# Nanobody design against phosphoribosyl-ATP pyrophosphatase

Target, phosphoribosyl-ATP pyrophosphatase from Deferribacterales: MNVEIIEKLVEVVRERKANPSDNSYTCQLLNGGSNKIIKKLGEENAELIKAILTEDDKDVAGETADLLYHLIVALEFRNVQFEDVLGVLQERFGKSGIRK

Starting nanobody (both chains numbered sequentially): EVQLLESGGGEVQPGGSLRLSCAASGFTFSKYFMSWYRQAPGKQREWVSTIEKDGDTNYAESVKGRFTISRDNAKNTLYLQMSSLRAEDTAVYYCAALYVISGDFDFTNPAVADYWGQGTLVTVKP

All structures and binding effects here are computed predictions, not measurements.

## CDR3 at the target's acidic helix

Could the binder substitutions Ile101→Arg/Ser102→Gly boost affinity?

Result: Yes, predicted affinity rises, and this variant becomes the incumbent. Binder Arg101 packs against target Gly62 and hydrogen-bonds to its backbone. Gly102 gives up serine's contact with target Ala65 but takes over from Ile101 in bonding through its backbone to target Asp66. Glycine may let the loop sit closer, though neither substitution is tested alone.

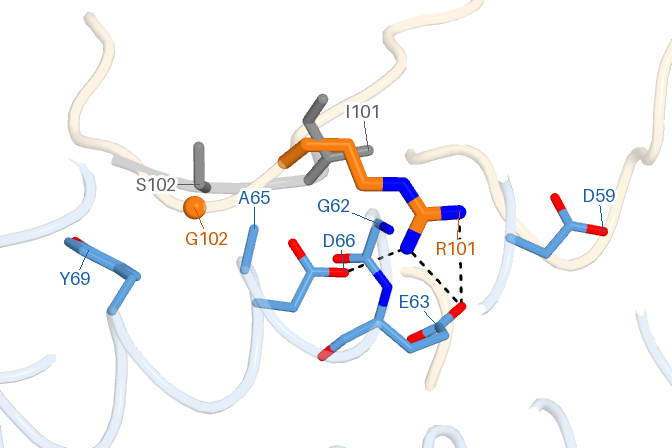
Ile101→Arg/Ser102→Gly near target Gly62, Ala65 and Asp66, with old side chains gray, new ones orange and target residues blue. These views use one predicted model apiece and draw its polar contacts as dashes; the text counts only contacts that most of the models share.

Is binding enhanced by Arg101→His?

Result: No, predicted binding is essentially unaltered, so arginine stays. Histidine still rests against target Gly62 but loses the hydrogen bond, suggesting that this bond contributes little.

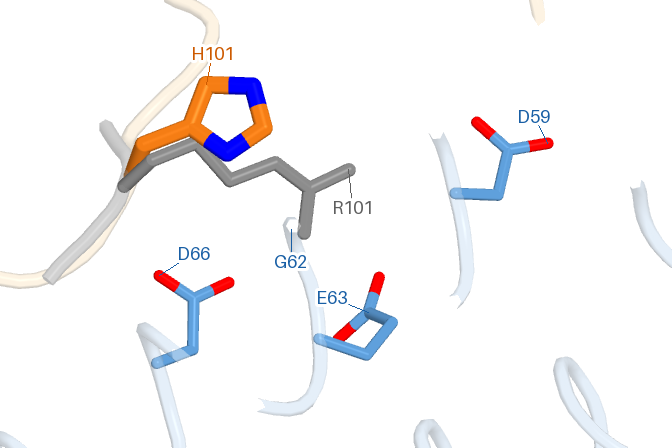
Arg101→His near target Gly62, Glu63 and Asp66.

## Charged contacts and the CDR3 flank

If built, would Lys53→Asn/Gly102→Ile/Phe107→Ser beat the incumbent?

Result: Probably not; it is predicted to fall far short. Binder position 53 trades salt bridges to target Glu44 and Asp66 for a hydrogen bond to target Lys40. Ile102 touches target Ala65 but loses the Asp66 bond, while Ser107 sheds the ring's packing with target Asn23, Ser24 and Gln28. Any of these losses could contribute.

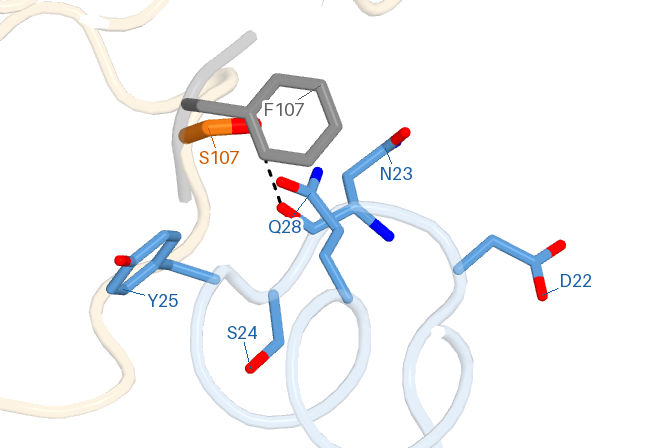
Phe107→Ser near target Asn23, Ser24 and Gln28.

Is Asp54→Glu/Gly103→Tyr a stronger or weaker binder than the incumbent?

Result: Weaker, as modelled. The longer Glu54 remains beside the like-charged target Glu43, and binder positions 54 and 56 both lose salt bridges to target Lys40, plausibly leaving repulsion less compensated. Tyr103, like glycine, only grazes the target.

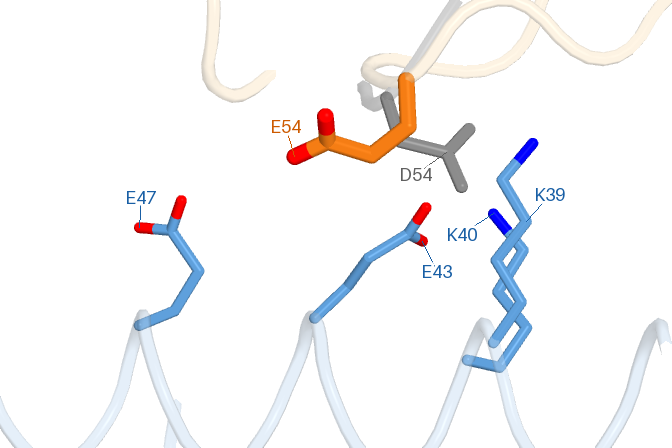
Asp54→Glu near target Lys40 and Glu43.

Could Lys31→Val/Asp56→Tyr boost affinity?

Result: No, predicted affinity drops sharply. Binder position 31 loses salt bridges to target Glu55 and Glu63, and position 56 loses those to target Lys39 and Lys40. New packing, including Tyr56 against target Lys36, apparently cannot replace the paired charges.

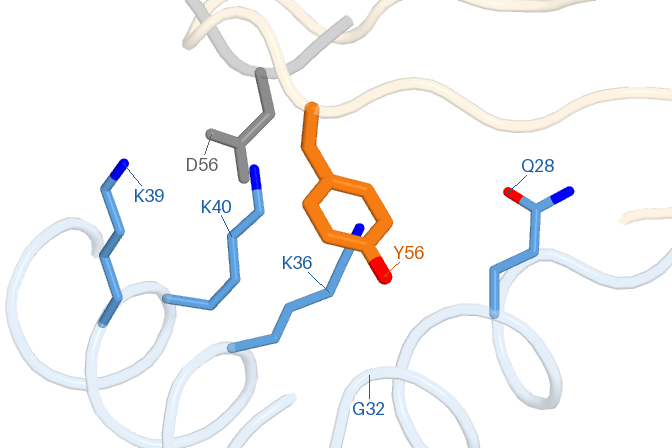
Asp56→Tyr near target Lys36, Lys39 and Lys40.

## Along the CDR3 loop

Is binding enhanced by Asp104→Gly?

Result: No, computed binding is diminished. Binder Asp104 forms a salt bridge with target Arg16 and hydrogen-bonds to target Ser24, Thr26 and the backbone of Tyr25 and Thr26. A carboxylate suits this cluster of donors, and glycine loses the whole network, which probably explains the decline.

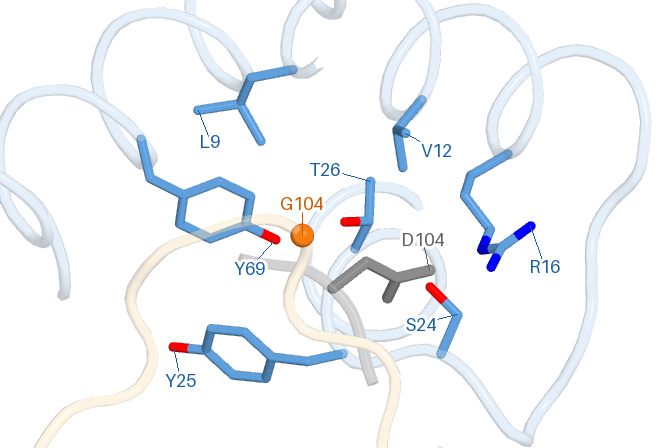
Asp104→Gly near target Arg16, Ser24, Tyr25 and Thr26.

If built, would Arg101→Asn beat the incumbent?

Result: Probably not; they are predicted to be even, and arginine is retained. Asn101 only brushes target Gly62, Ala65 and Asp66. Together with the histidine variant, this suggests that position 101 tolerates quite different polar side chains.

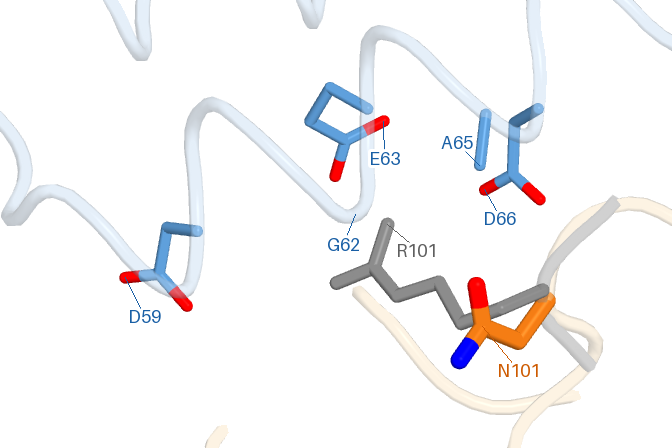
Arg101→Asn near target Gly62, Ala65 and Asp66.

Is Phe107→Ile a stronger or weaker binder than the incumbent?

Result: Stronger in the prediction, making it the new incumbent. Ile107 keeps the backbone hydrogen bond to target Asn23 and the contact with Gln28, while its other packing shifts from target Asn23 and Ser24 to Tyr25. The branched aliphatic side chain may fit better beside that aromatic ring.

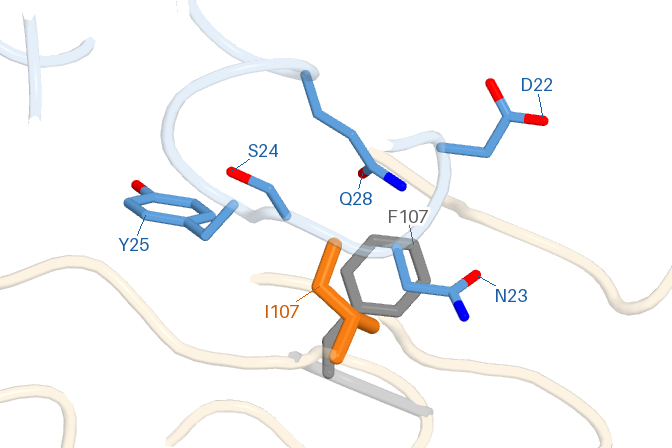
Phe107→Ile near target Asn23, Tyr25 and Gln28.

Could Gly102→Ala boost affinity?

Result: No, it is expected to reduce binding. Ala102 retains the backbone bond to target Asp66 and adds contact with target Ala65, but binder Arg101 no longer packs against target Gly62. Even a methyl group may disturb how the loop sits on this helix.

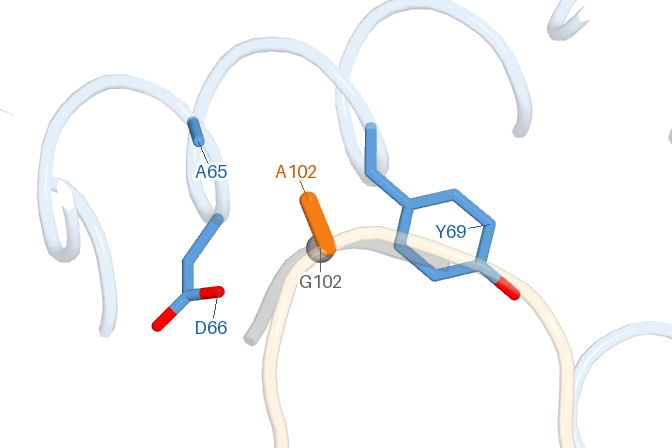
Gly102→Ala near target Ala65, Asp66 and Tyr69.

## The loops facing the target's charged helices

Is binding enhanced by Asp54→Lys/Val100→Ile/Asp114→Asn?

Result: Yes, predicted binding is enhanced, and all three substitutions join the incumbent. Binder position 54 gives up salt bridges to target Lys39 and Lys40, but escapes repulsion from target Glu43 and pairs with Glu47, albeit near target Lys50. Position 100 still only skims target Asp66, and 114 makes no lasting contact. The charge reversal is a plausible cause, but is not isolated.

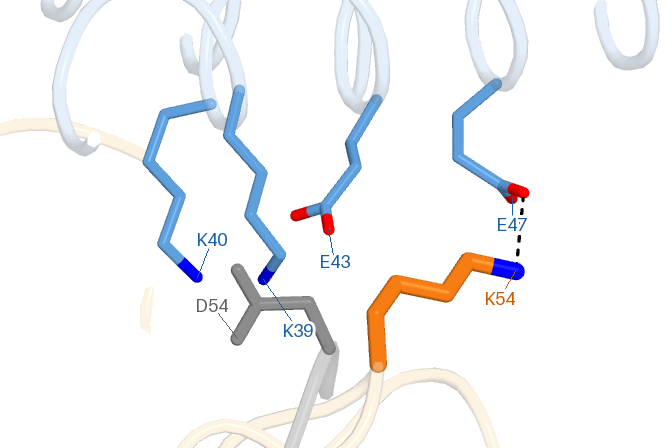
Asp54→Lys near target Lys39, Lys40, Glu43 and Glu47.

If built, would Phe33→Trp/Gly102→Ser beat the incumbent?

Result: Probably not; its computed binding is far weaker. Trp33 keeps contact with target Tyr25, and Ser102 adds contact with target Ala65. However, binder Glu52 stops packing against target Tyr25, and binder Lys53 loses its bridge to target Asp66. Extra bulk at either site may displace neighbours.

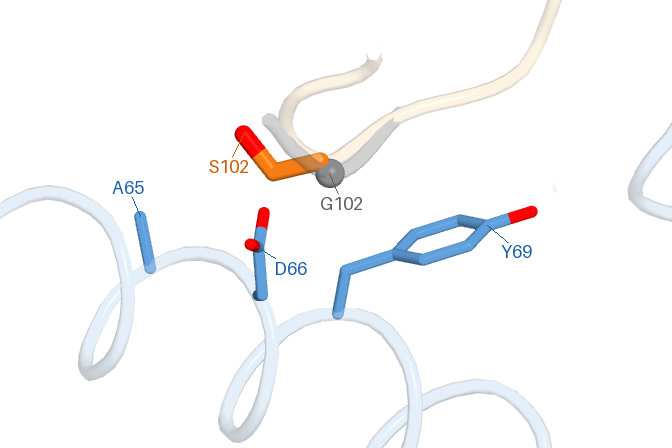
Gly102→Ser near target Ala65, Asp66 and Tyr69.

Is Lys53→Leu/Asp56→Tyr a stronger or weaker binder than the incumbent?

Result: Much weaker, by prediction. Leu53 loses the salt bridge to target Asp66 and finds no stable partner. Tyr56 again exchanges bridges to target Lys39 and Lys40 for packing against Lys36. Both Tyr56 variants also remove a binder lysine, so tyrosine's own cost is unknown.

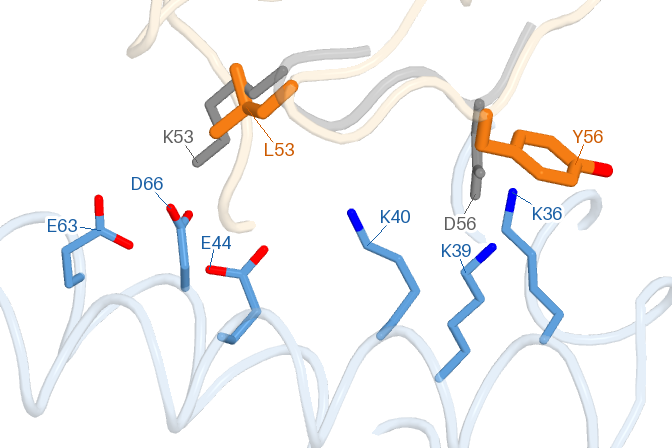
Lys53→Leu/Asp56→Tyr near target Lys36, Lys39, Lys40 and Asp66.

## Target Tyr25 and the surrounding helices

Could Phe33→Tyr/Phe105→Arg/Ile107→Leu boost affinity?

Result: No, modelled affinity falls steeply. All three binder positions lose their packing with target Tyr25, although the backbone hydrogen bonds at 105 and 107 survive. Those bonds appear insufficient without nonpolar side chains fitted around the ring.

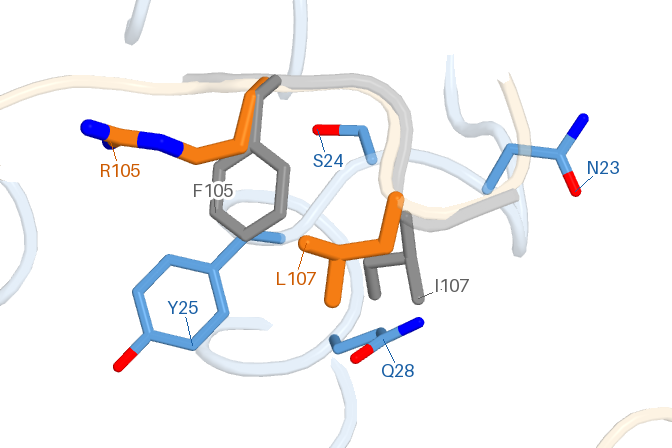
Phe105→Arg/Ile107→Leu near target Asn23, Tyr25 and Gln28.

Is binding enhanced by Lys54→Asp/Ile100→Val/Gly102→Ser?

Result: No, predicted binding is greatly diminished by these returns to starting residues. Asp54 regains its bridges to target Lys39 and Lys40, but loses target Glu47 and again faces Glu43. Val100 has no stable contact, while Ser102 presses against target Ala65. The decline fits the earlier variants at 54 and 102, without separating their effects.

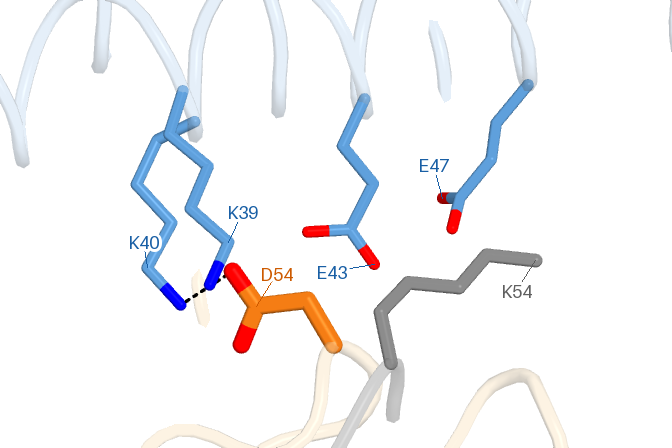
Lys54→Asp near target Lys39, Lys40, Glu43 and Glu47.

If built, would Glu52→Leu/Arg101→Asn beat the incumbent?

Result: Probably not; it is expected to fall short. Leu52 still touches target Tyr25 but loses the hydrogen bond to it and the salt bridge to target Lys40. Binder Phe33 also loses its Tyr25 packing. Asn101 lacks the bridges to target Glu63 and Asp66 that arginine makes in this incumbent. Since Arg101→Asn alone is neutral in an earlier background, position 52 is the likelier cause, though not a certain one.

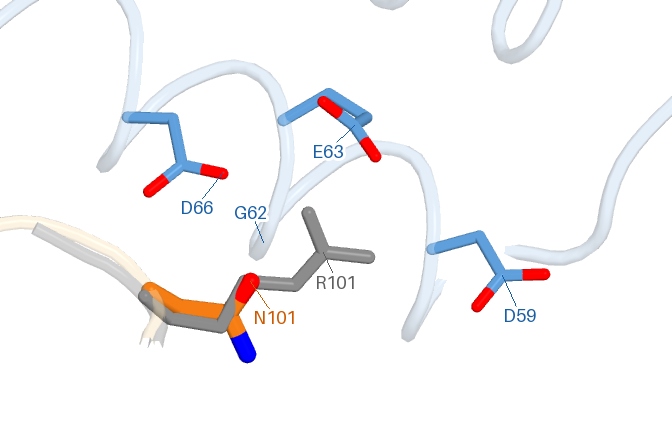
Arg101→Asn near target Gly62, Glu63 and Asp66.

Is Phe105→Leu a stronger or weaker binder than the incumbent?

Result: Far weaker, as computed. Leu105 keeps the backbone bond to target Tyr25 but no longer packs against it, and neither do binder Glu52 and Ile107. The phenylalanine ring seems to organize this cluster in a way that the smaller leucine cannot.

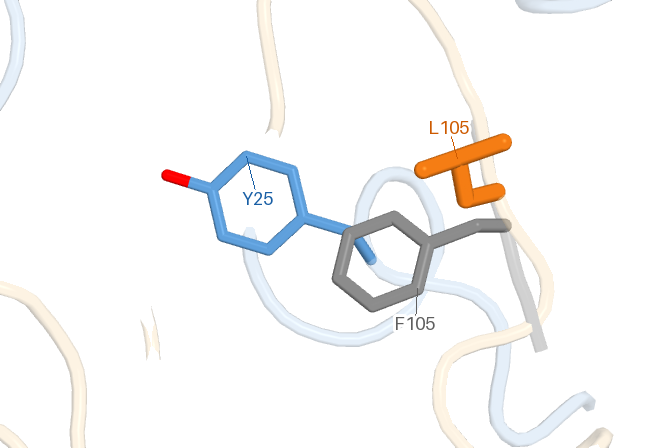
Phe105→Leu beside target Tyr25.

## What this target wants

The best design carries Asp54→Lys/Val100→Ile/Ile101→Arg/Ser102→Gly/Phe107→Ile/Asp114→Asn. It is predicted to bind far better than the starting nanobody, with a confidently modelled interface.

Final sequence: EVQLLESGGGEVQPGGSLRLSCAASGFTFSKYFMSWYRQAPGKQREWVSTIEKKGDTNYAESVKGRFTISRDNAKNTLYLQMSSLRAEDTAVYYCAALYIRGGDFDITNPAVANYWGQGTLVTVKP

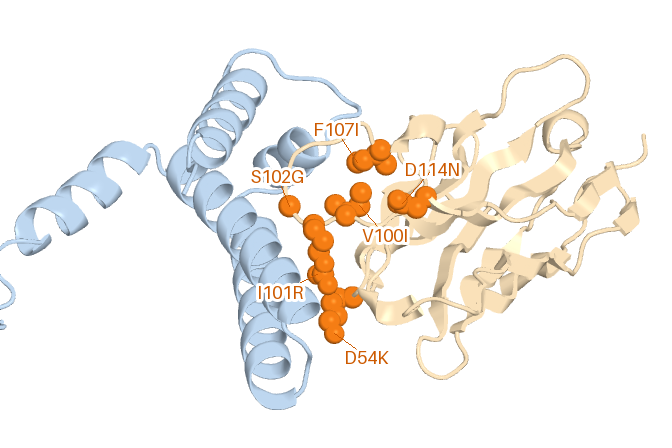
The final complex, with the target pale blue, the binder pale orange and side chains that differ from the start as orange spheres.

The predictions favor close nonpolar packing around target Tyr25, with an aromatic Phe105 and a branched Ile107 on the binder, accompanied by Phe33. They also favor Asp104 for the polar site around target Arg16 and Thr26, and Gly102 beside target Ala65 and Asp66. Single substitutions support the choices at 102, 104, 105 and 107.

Combined substitutions suggest, less directly, that charges should match: binder lysines at 31, 53 and 54 facing target carboxylates, and acids at 52 and 56 facing target lysines. Binder position 101 appears more permissive.

For predicted affinity, avoid adding a side chain at 102, removing the ring at 105 or the carboxylate at 104, placing an acid at 54 beside target Glu43, or trading salt bridges for hydrophobic bulk.